A helical surface that mixes acidic side chains with exposed hydrophobic ones poses a double problem: a binder must cover the nonpolar patches while giving the neighbouring carboxylates partners to replace water. Here that surface belonged to a DUF3969 family protein from Enterobacterales, and the binder was an antibody Fv.

Target sequence: MKNDMSVIVSMLCKKTPKVMNLIQESLDIFIALRCSSVEEIMNDKTLLDDLNRYVNETLYDEMDLEYGSVIIKIVSNK

Starting design: VH: QVQLQESGPGLVKPSQTLSLTCSFSGFQVSARRLSAGWIRQPSGKGLEWLAHIKRGDEKYYNPSLKSRLTISKDTSKNQVSLKITSVTAADTAVYFCAHLRSVQNIFDYWGQGTLVTVSS VL: DIQMTQSTSSLSASVGDRVTITCRASQSISKYLNWYQQKPGKAVKLLIYYAINLRSGVPSRFSGSGSGTDYTLTISSLQQEDFATYFCQQFYSSAWTFGQGTKLEIK

Here is the predicted structure of the unmutated complex.
């Protein structure tokens, strides 16, 4: 896979393997269902907002983390 | 470490109600938000989804069995239970509980299963 | 109900072989499909979620592919610990169903 883009995760919670795995798995699902690539999310603010809502809803349900504890951004690698 | 443990009667007579309990430990959420499901497997056969319960107490049942199934959650005990009424030999199976990721609809952790035999 | 068919109920292979297990849905399920591994006396393991995504901690020799009605689980180089029964499961409809399973036997 090309590493032309990076997913940046800003967290207000403790960074544990369980939380990080759940974030990654949630991202994988979102891409499979809503788009074709991470690049598509970078270029569409609505998709990025939807992704953040999806991840935070999942973390609230599965890890009891306050909504908004995680912010996902996608940036170009330079 | 996440663990699920099924508990059931082992042996049940025909026409009686089968009651199963799943106990949860090692999850980092309140019992109110725990979501779980029940899956069974008759000997030498495939897996059959029976029911699941999501946060907010939303309940979903296999349509072919719905009239005989009741799923419930006891938040004070971290338990999810399933009842199957009017059992017959066809209900003989290994019964699994599994943790459900509510938003994602994935059974990510399973118990080891408990055998229930329906016999006279 | 969406019927899930695993046409091969039992499959024999040797350590090191590439193994392919197939699963067909009676209608399109849009990658709403998981793969599970079952070994006797052990808890069932989730291997692949949403058709193509490898669960964290699952060896990279496992992969999933497919779309629409046709889905495939591949083991690129079979190991002794891969002796198990493999189930696909759809969750596209409100009535969740599994394939009948494919038992993988090592020669």

All structures and outcomes reflected a computed view of the interface, not laboratory measurement. Binder residues are marked heavy or light and numbered sequentially along each chain; unmarked residues belong to the target. Each variant was made from the working design, the best so far, which changed only where stated.

Light Y50W/N53R replaced a tyrosine lying against Ile29 and Leu33 and an asparagine touching Asp28. With the starting design as the baseline, the pair lowered predicted affinity sharply. No reliable binding arrangement emerged, so crowding by the larger side chains remained only a possibility.

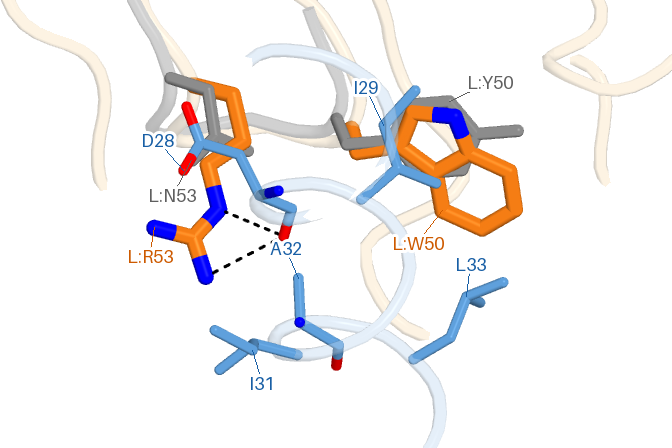
Light Y50W/N53R near Asp28, Ile29 and Leu33, with old side chains in gray, new ones in orange and target residues in blue. Here and below, any dashes link polar atoms that lie close in one sampled model; the text counts only contacts that most of the models share.

Heavy S30A/R33Q changed a serine that grazed Asp64 and an arginine that hydrogen-bonded to Tyr60 and formed a salt bridge with Asp64. The expected effect was binding neither stronger nor weaker. Heavy Ala30 made no lasting contact, and heavy Arg55 lost its bridge to Glu57. Heavy Gln33, however, hydrogen-bonded to Asp64 and the Tyr60 backbone, which may have compensated.

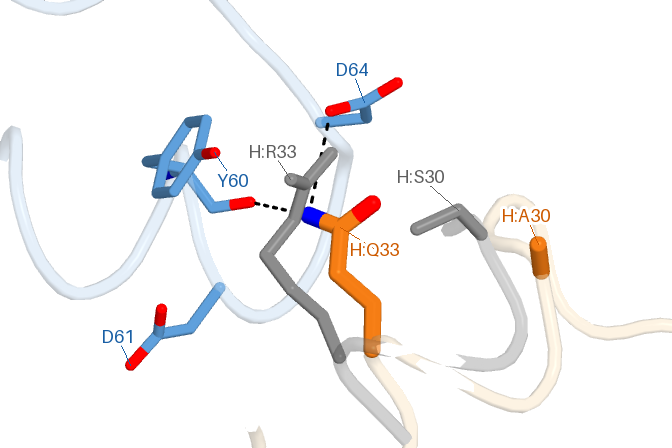
Heavy S30A/R33Q beside Tyr60, Asp61 and Asp64.

Heavy H99N/light Y32M altered a histidine hydrogen-bonded to Glu62 and a tyrosine resting on Leu33. This variant was predicted to leave the binder far less able to bind. The complex was too uncertain to show which mutation mattered.

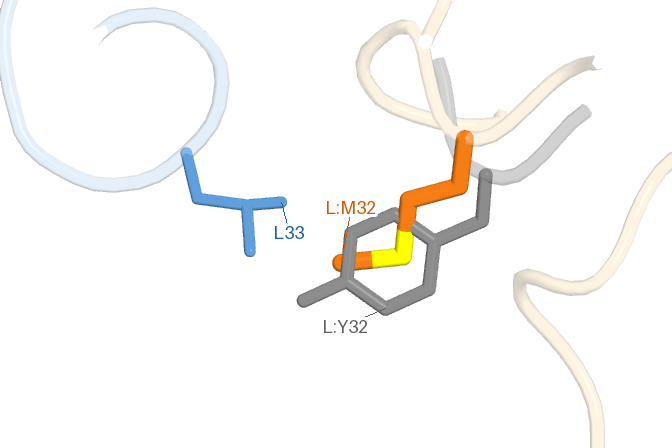
Light Y32M beside Leu33.

Heavy V29T/V103L replaced one valine touching Glu62, Met63 and Asp64 and another touching Tyr54 and Glu57. If these mutations were made, binding would be expected to improve, and the variant became the working design. Heavy Thr29 stayed against Glu62 and hydrogen-bonded to the Asp61 backbone, while heavy Leu103 lay on Glu57. The new bond may have offset one lost between the heavy Ser102 backbone and Glu62, although neither mutation was tested alone.

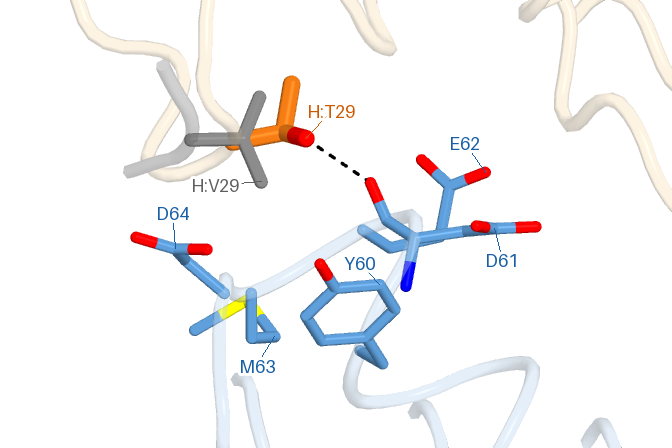
Heavy V29T beside the target stretch from Tyr60 to Asp64.

Heavy L103R/light Y49N changed the leucine on Glu57 and a framework tyrosine that covered Glu25, Asp28 and Ile29 and hydrogen-bonded to Asp28. The prediction was greatly reduced binding, with no dependable placement of the Fv. Asparagine probably could not span the ring's footprint, though the arginine may also have contributed.

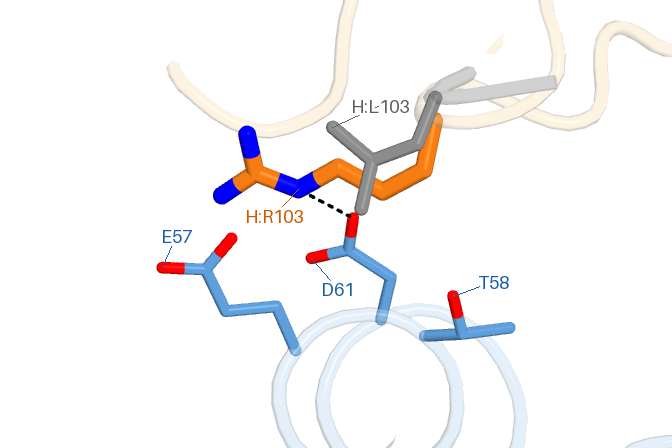
Heavy L103R near Glu57, Thr58 and Asp61.

Light Y50R/S56T altered the tyrosine on Ile29 and Leu33 and a serine that touched Asn21 and hydrogen-bonded to Glu25 through both backbone and side chain. The binder's modelled grip was greatly loosened, and its position became uncertain. A charged group plausibly suited the hydrophobic patch poorly, but the threonine's share was unknown.

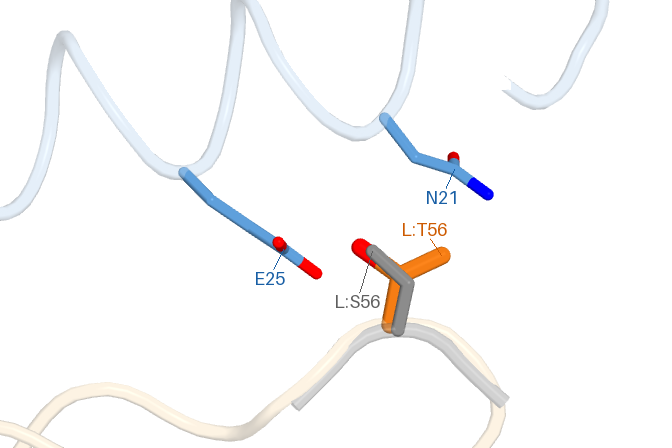
Light S56T, laid onto the earlier design's pose, near Asn21 and Glu25.

Light S56M changed only that serine, the partner of Asn21 and Glu25. Relative to the working design, it lowered predicted affinity. Methionine still touched Asn21 but made no hydrogen bond to Glu25, suggesting that a small hydroxyl-bearing residue fitted this carboxylate better. Elsewhere, heavy Gln104 lost its bond to Ser26 and came against Tyr54.

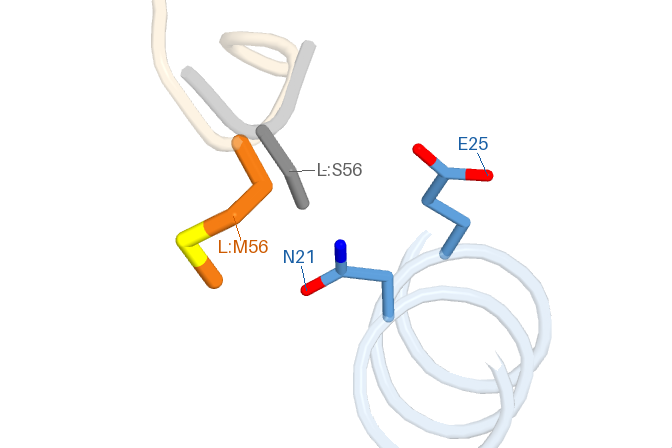
Light S56M beside Asn21 and Glu25.

Heavy R55H/light R55Y replaced arginines that formed salt bridges with Asp61 and Glu25, respectively. The predicted effect was weaker binding. Heavy His55 scarcely reached Asp61, and light Tyr55 lay against Glu25 without balancing its charge. Hydrogen bonds from heavy Gln104 to Ser26 and from light Ser56 to Glu25 also disappeared. The acidic residues seemed to prefer charged partners to rings.

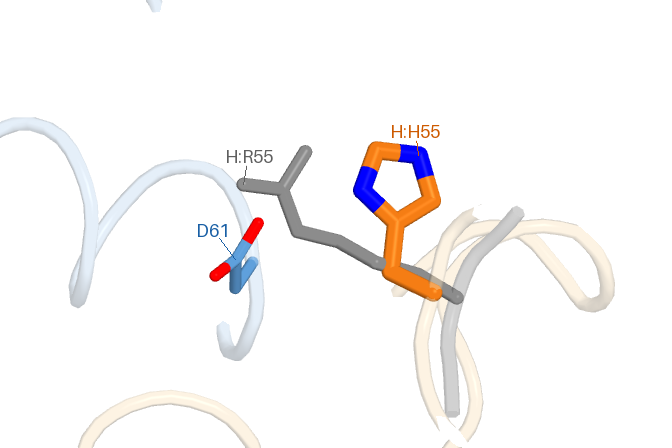
Heavy R55H beside Asp61.

Heavy L100Y/light Y49T changed a leucine in marginal contact with Glu62 and the tyrosine spanning Glu25, Asp28 and Ile29. The variant was expected to leave the binder much less able to bind. No trustworthy complex was obtained; loss of the light-chain ring and added heavy-chain bulk were both possible causes.

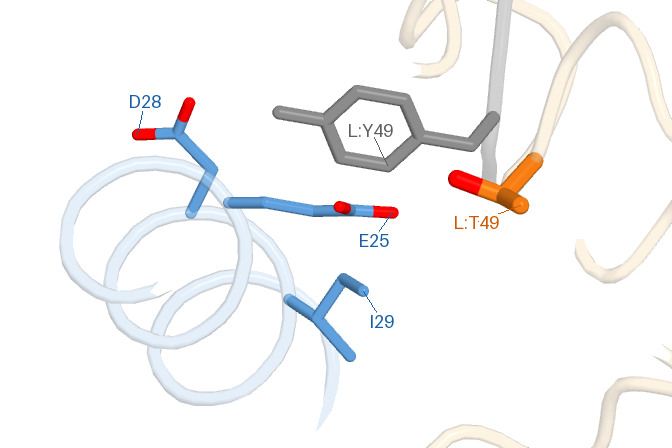
Light Y49T near Glu25, Asp28 and Ile29.

Heavy R55Y/light N53Y replaced the arginine paired with Asp61 and the asparagine against Asp28. Were these mutations made, binding would be expected to suffer severely. The new contacts could not be assigned, but a lost salt bridge and a bulky ring beside Asp28 could each have been costly.

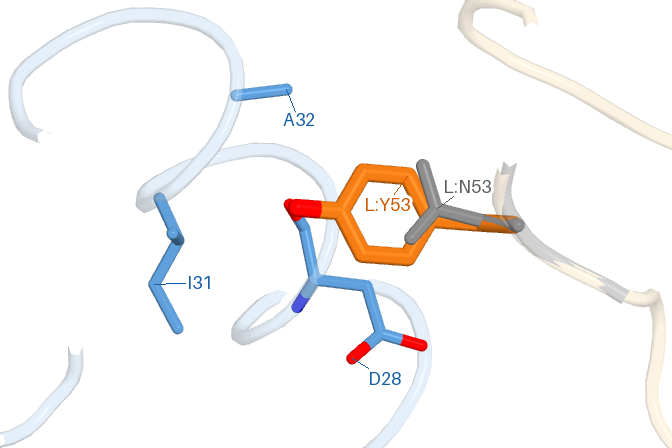
Light N53Y, laid onto the earlier design's pose, near Asp28, Ile31 and Ala32.

Light S30G removed a CDR-L1 side chain that had no persistent contact with the target. The prediction was enhanced binding, and the mutation was carried into the working design. Glycine made no steady contact either, so the contacts did not explain the gain.

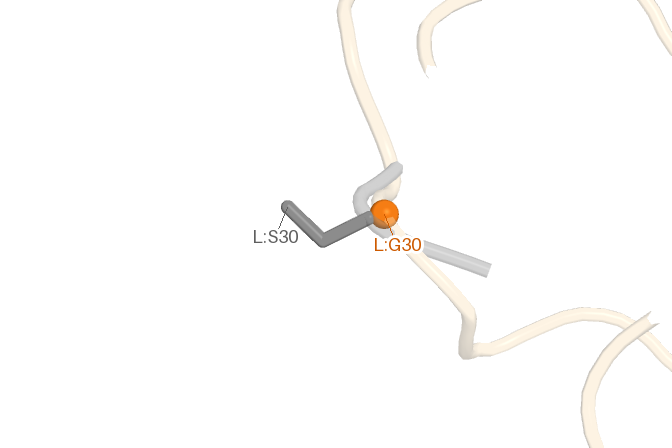
Light S30G, with no target residue close enough to be drawn.

Heavy L100I/L103D altered the leucines that brushed Glu62 and rested on Glu57, respectively. The predicted grip on the target was thereby loosened. Heavy Ile100 remained peripheral, whereas heavy Asp103 put a negative charge near Asp61, and heavy Arg55 lost a bridge to Glu57. Repulsion between carboxylates was the likeliest explanation.

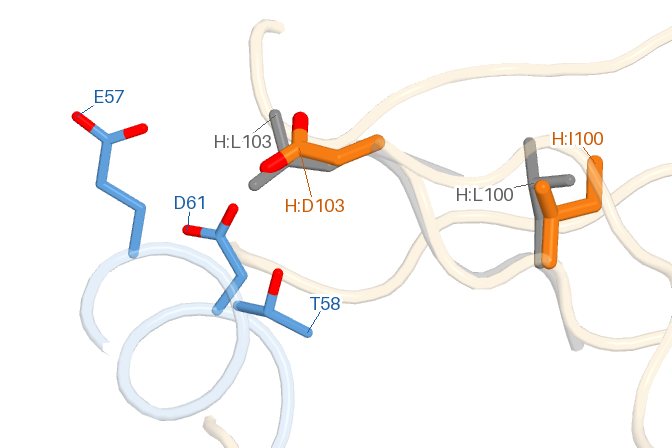
Heavy L100I/L103D near Glu57, Thr58 and Asp61.

Heavy L103Y/light S56G replaced the leucine on Glu57 and the serine engaging Asn21 and Glu25. Against the working design, the pair lowered computed affinity substantially. Heavy Tyr103 lay on Tyr54 and Glu57, and the heavy Ser102 backbone regained its bond to Glu62, but light Gly56 only skimmed Glu25. Lost hydrogen bonding there may have outweighed the gains, although the tyrosine was not tested separately.

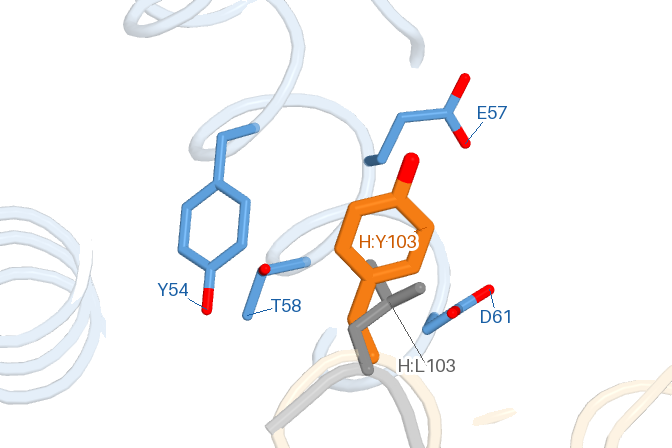
Heavy L103Y near Tyr54, Glu57, Thr58 and Asp61.

Heavy R101K/light Y49A changed an arginine that bridged to Glu25 and lay against Leu22 and Glu62, along with the tyrosine over Glu25, Asp28 and Ile29. The predicted effect was much weaker binding, and the Fv could not be placed with confidence. Alanine presumably left the tyrosine's patch uncovered, while lysine kept the charge but lacked arginine's flat guanidinium group.

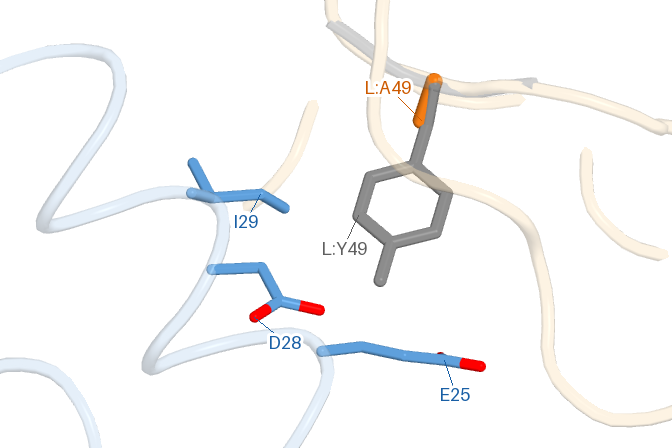
Light Y49A, laid onto the earlier design's pose, near Glu25, Asp28 and Ile29.

Heavy T29R/Q104H replaced the threonine that touched Glu62 and bonded to the Asp61 backbone, and a glutamine that bonded to Ser26 and touched Ile29. The variant was predicted to leave the binder better able to bind, and it became the working design. Heavy Arg29 kept only the Glu62 contact. Heavy His104 hydrogen-bonded to Ser26 and Thr58 and nestled against Ser26, Ile29 and Tyr54, while the heavy Leu103 backbone gained a bond to Tyr54. An imidazole ring, offering both a flat face and hydrogen-bonding nitrogens, plausibly suited this mixed pocket, though the credit could not be divided between the mutations.

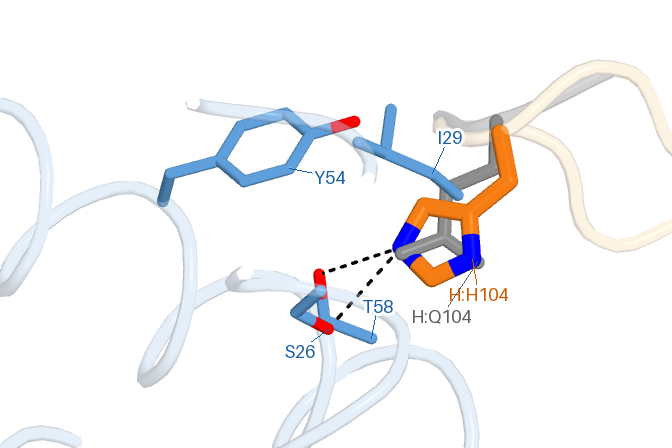
Heavy Q104H among Ser26, Ile29, Tyr54 and Thr58.

Heavy Q28Y/R33M changed a glutamine on Met63 and the arginine that hydrogen-bonded to Tyr60, touched Asp61 and bridged to Asp64. With these mutations, binding was expected to be badly compromised. Heavy Tyr28 merely grazed Glu62, and heavy Met33 kept only packing against Tyr60. Heavy His104 no longer pressed on Ser26, and Glu25 lost its links to light Arg55 and the light Ser56 backbone. Since glutamine had been tolerated at heavy position 33, lost hydrogen bonding may have mattered more there than lost charge.

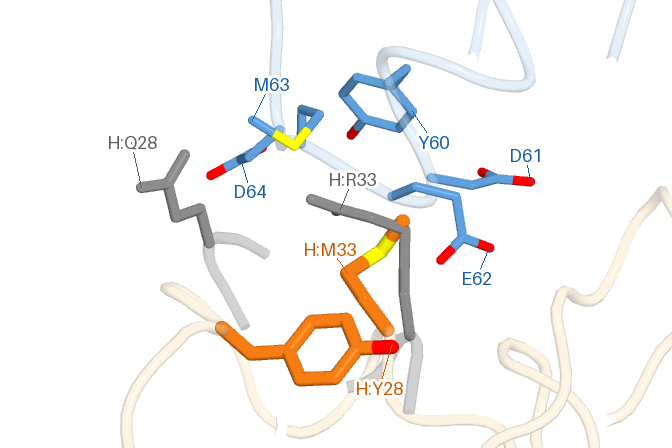
Heavy Q28Y/R33M beside the target stretch from Tyr60 to Asp64.

Heavy R101G/L103V replaced the arginine contacting Leu22, Glu25 and Glu62 and the leucine that now lay on Glu57 and Thr58, with its backbone bonded to Tyr54. The prediction was greatly reduced binding, without a well-defined complex. Valine had been compatible with the starting interface, which made removal of the arginine the more likely cause.

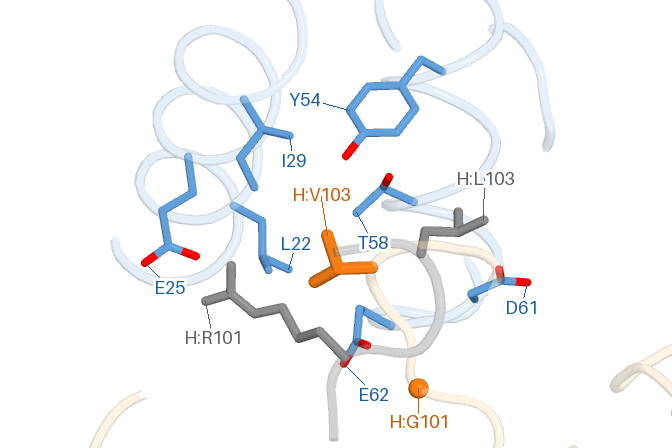
Heavy R101G/L103V near Leu22, Glu25, Tyr54, Thr58 and Glu62.

The best design overall carried heavy V29R/V103L/Q104H and light S30G. It was predicted to bind far better than the start, through a confidently modelled interface.

Final design: VH: QVQLQESGPGLVKPSQTLSLTCSFSGFQRSARRLSAGWIRQPSGKGLEWLAHIKRGDEKYYNPSLKSRLTISKDTSKNQVSLKITSVTAADTAVYFCAHLRSLHNIFDYWGQGTLVTVSS VL: DIQMTQSTSSLSASVGDRVTITCRASQSIGKYLNWYQQKPGKAVKLLIYYAINLRSGVPSRFSGSGSGTDYTLTISSLQQEDFATYFCQQFYSSAWTFGQGTKLEIK

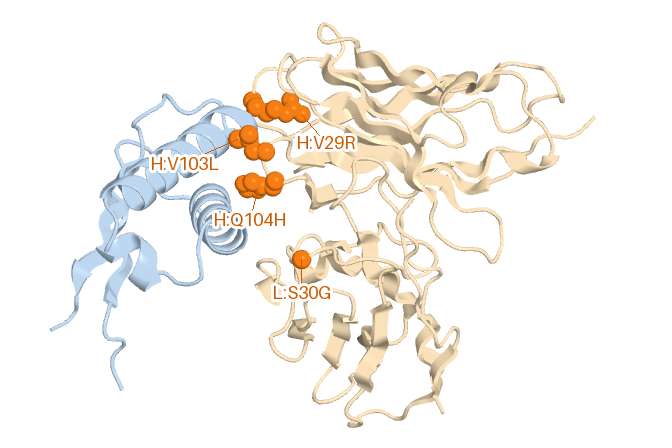
The whole final complex, with the target in pale blue, the binder in pale orange and side chains that differ from the start as orange spheres.

Taken together, the predictions favored arginines facing the target's carboxylates: heavy Arg101 and light Arg55 at Glu25, and heavy Arg55 at Glu57 and Asp61. Near Tyr60 and Asp64, heavy position 33 appeared to need a hydrogen-bond donor, either arginine or glutamine. Tyrosines were favored at light positions 32, 49 and 50, covering the surface around Ile29 and Leu33, as was serine at light 56, bonded to Asn21 and Glu25. The preferred CDR-H3 placed leucine at heavy 103 and histidine at heavy 104, the latter linking Ser26 to Thr58. Glycine at light 30 was favored without any steady contact.

The predictions argued against placing an acid near Asp61, shrinking light Tyr49, replacing light Ser56, or trading salt-bridging arginines for aromatic or nonpolar residues. Because most mutations came in pairs, these preferences were largely inferred, and only those at light positions 30 and 56 were tested in isolation.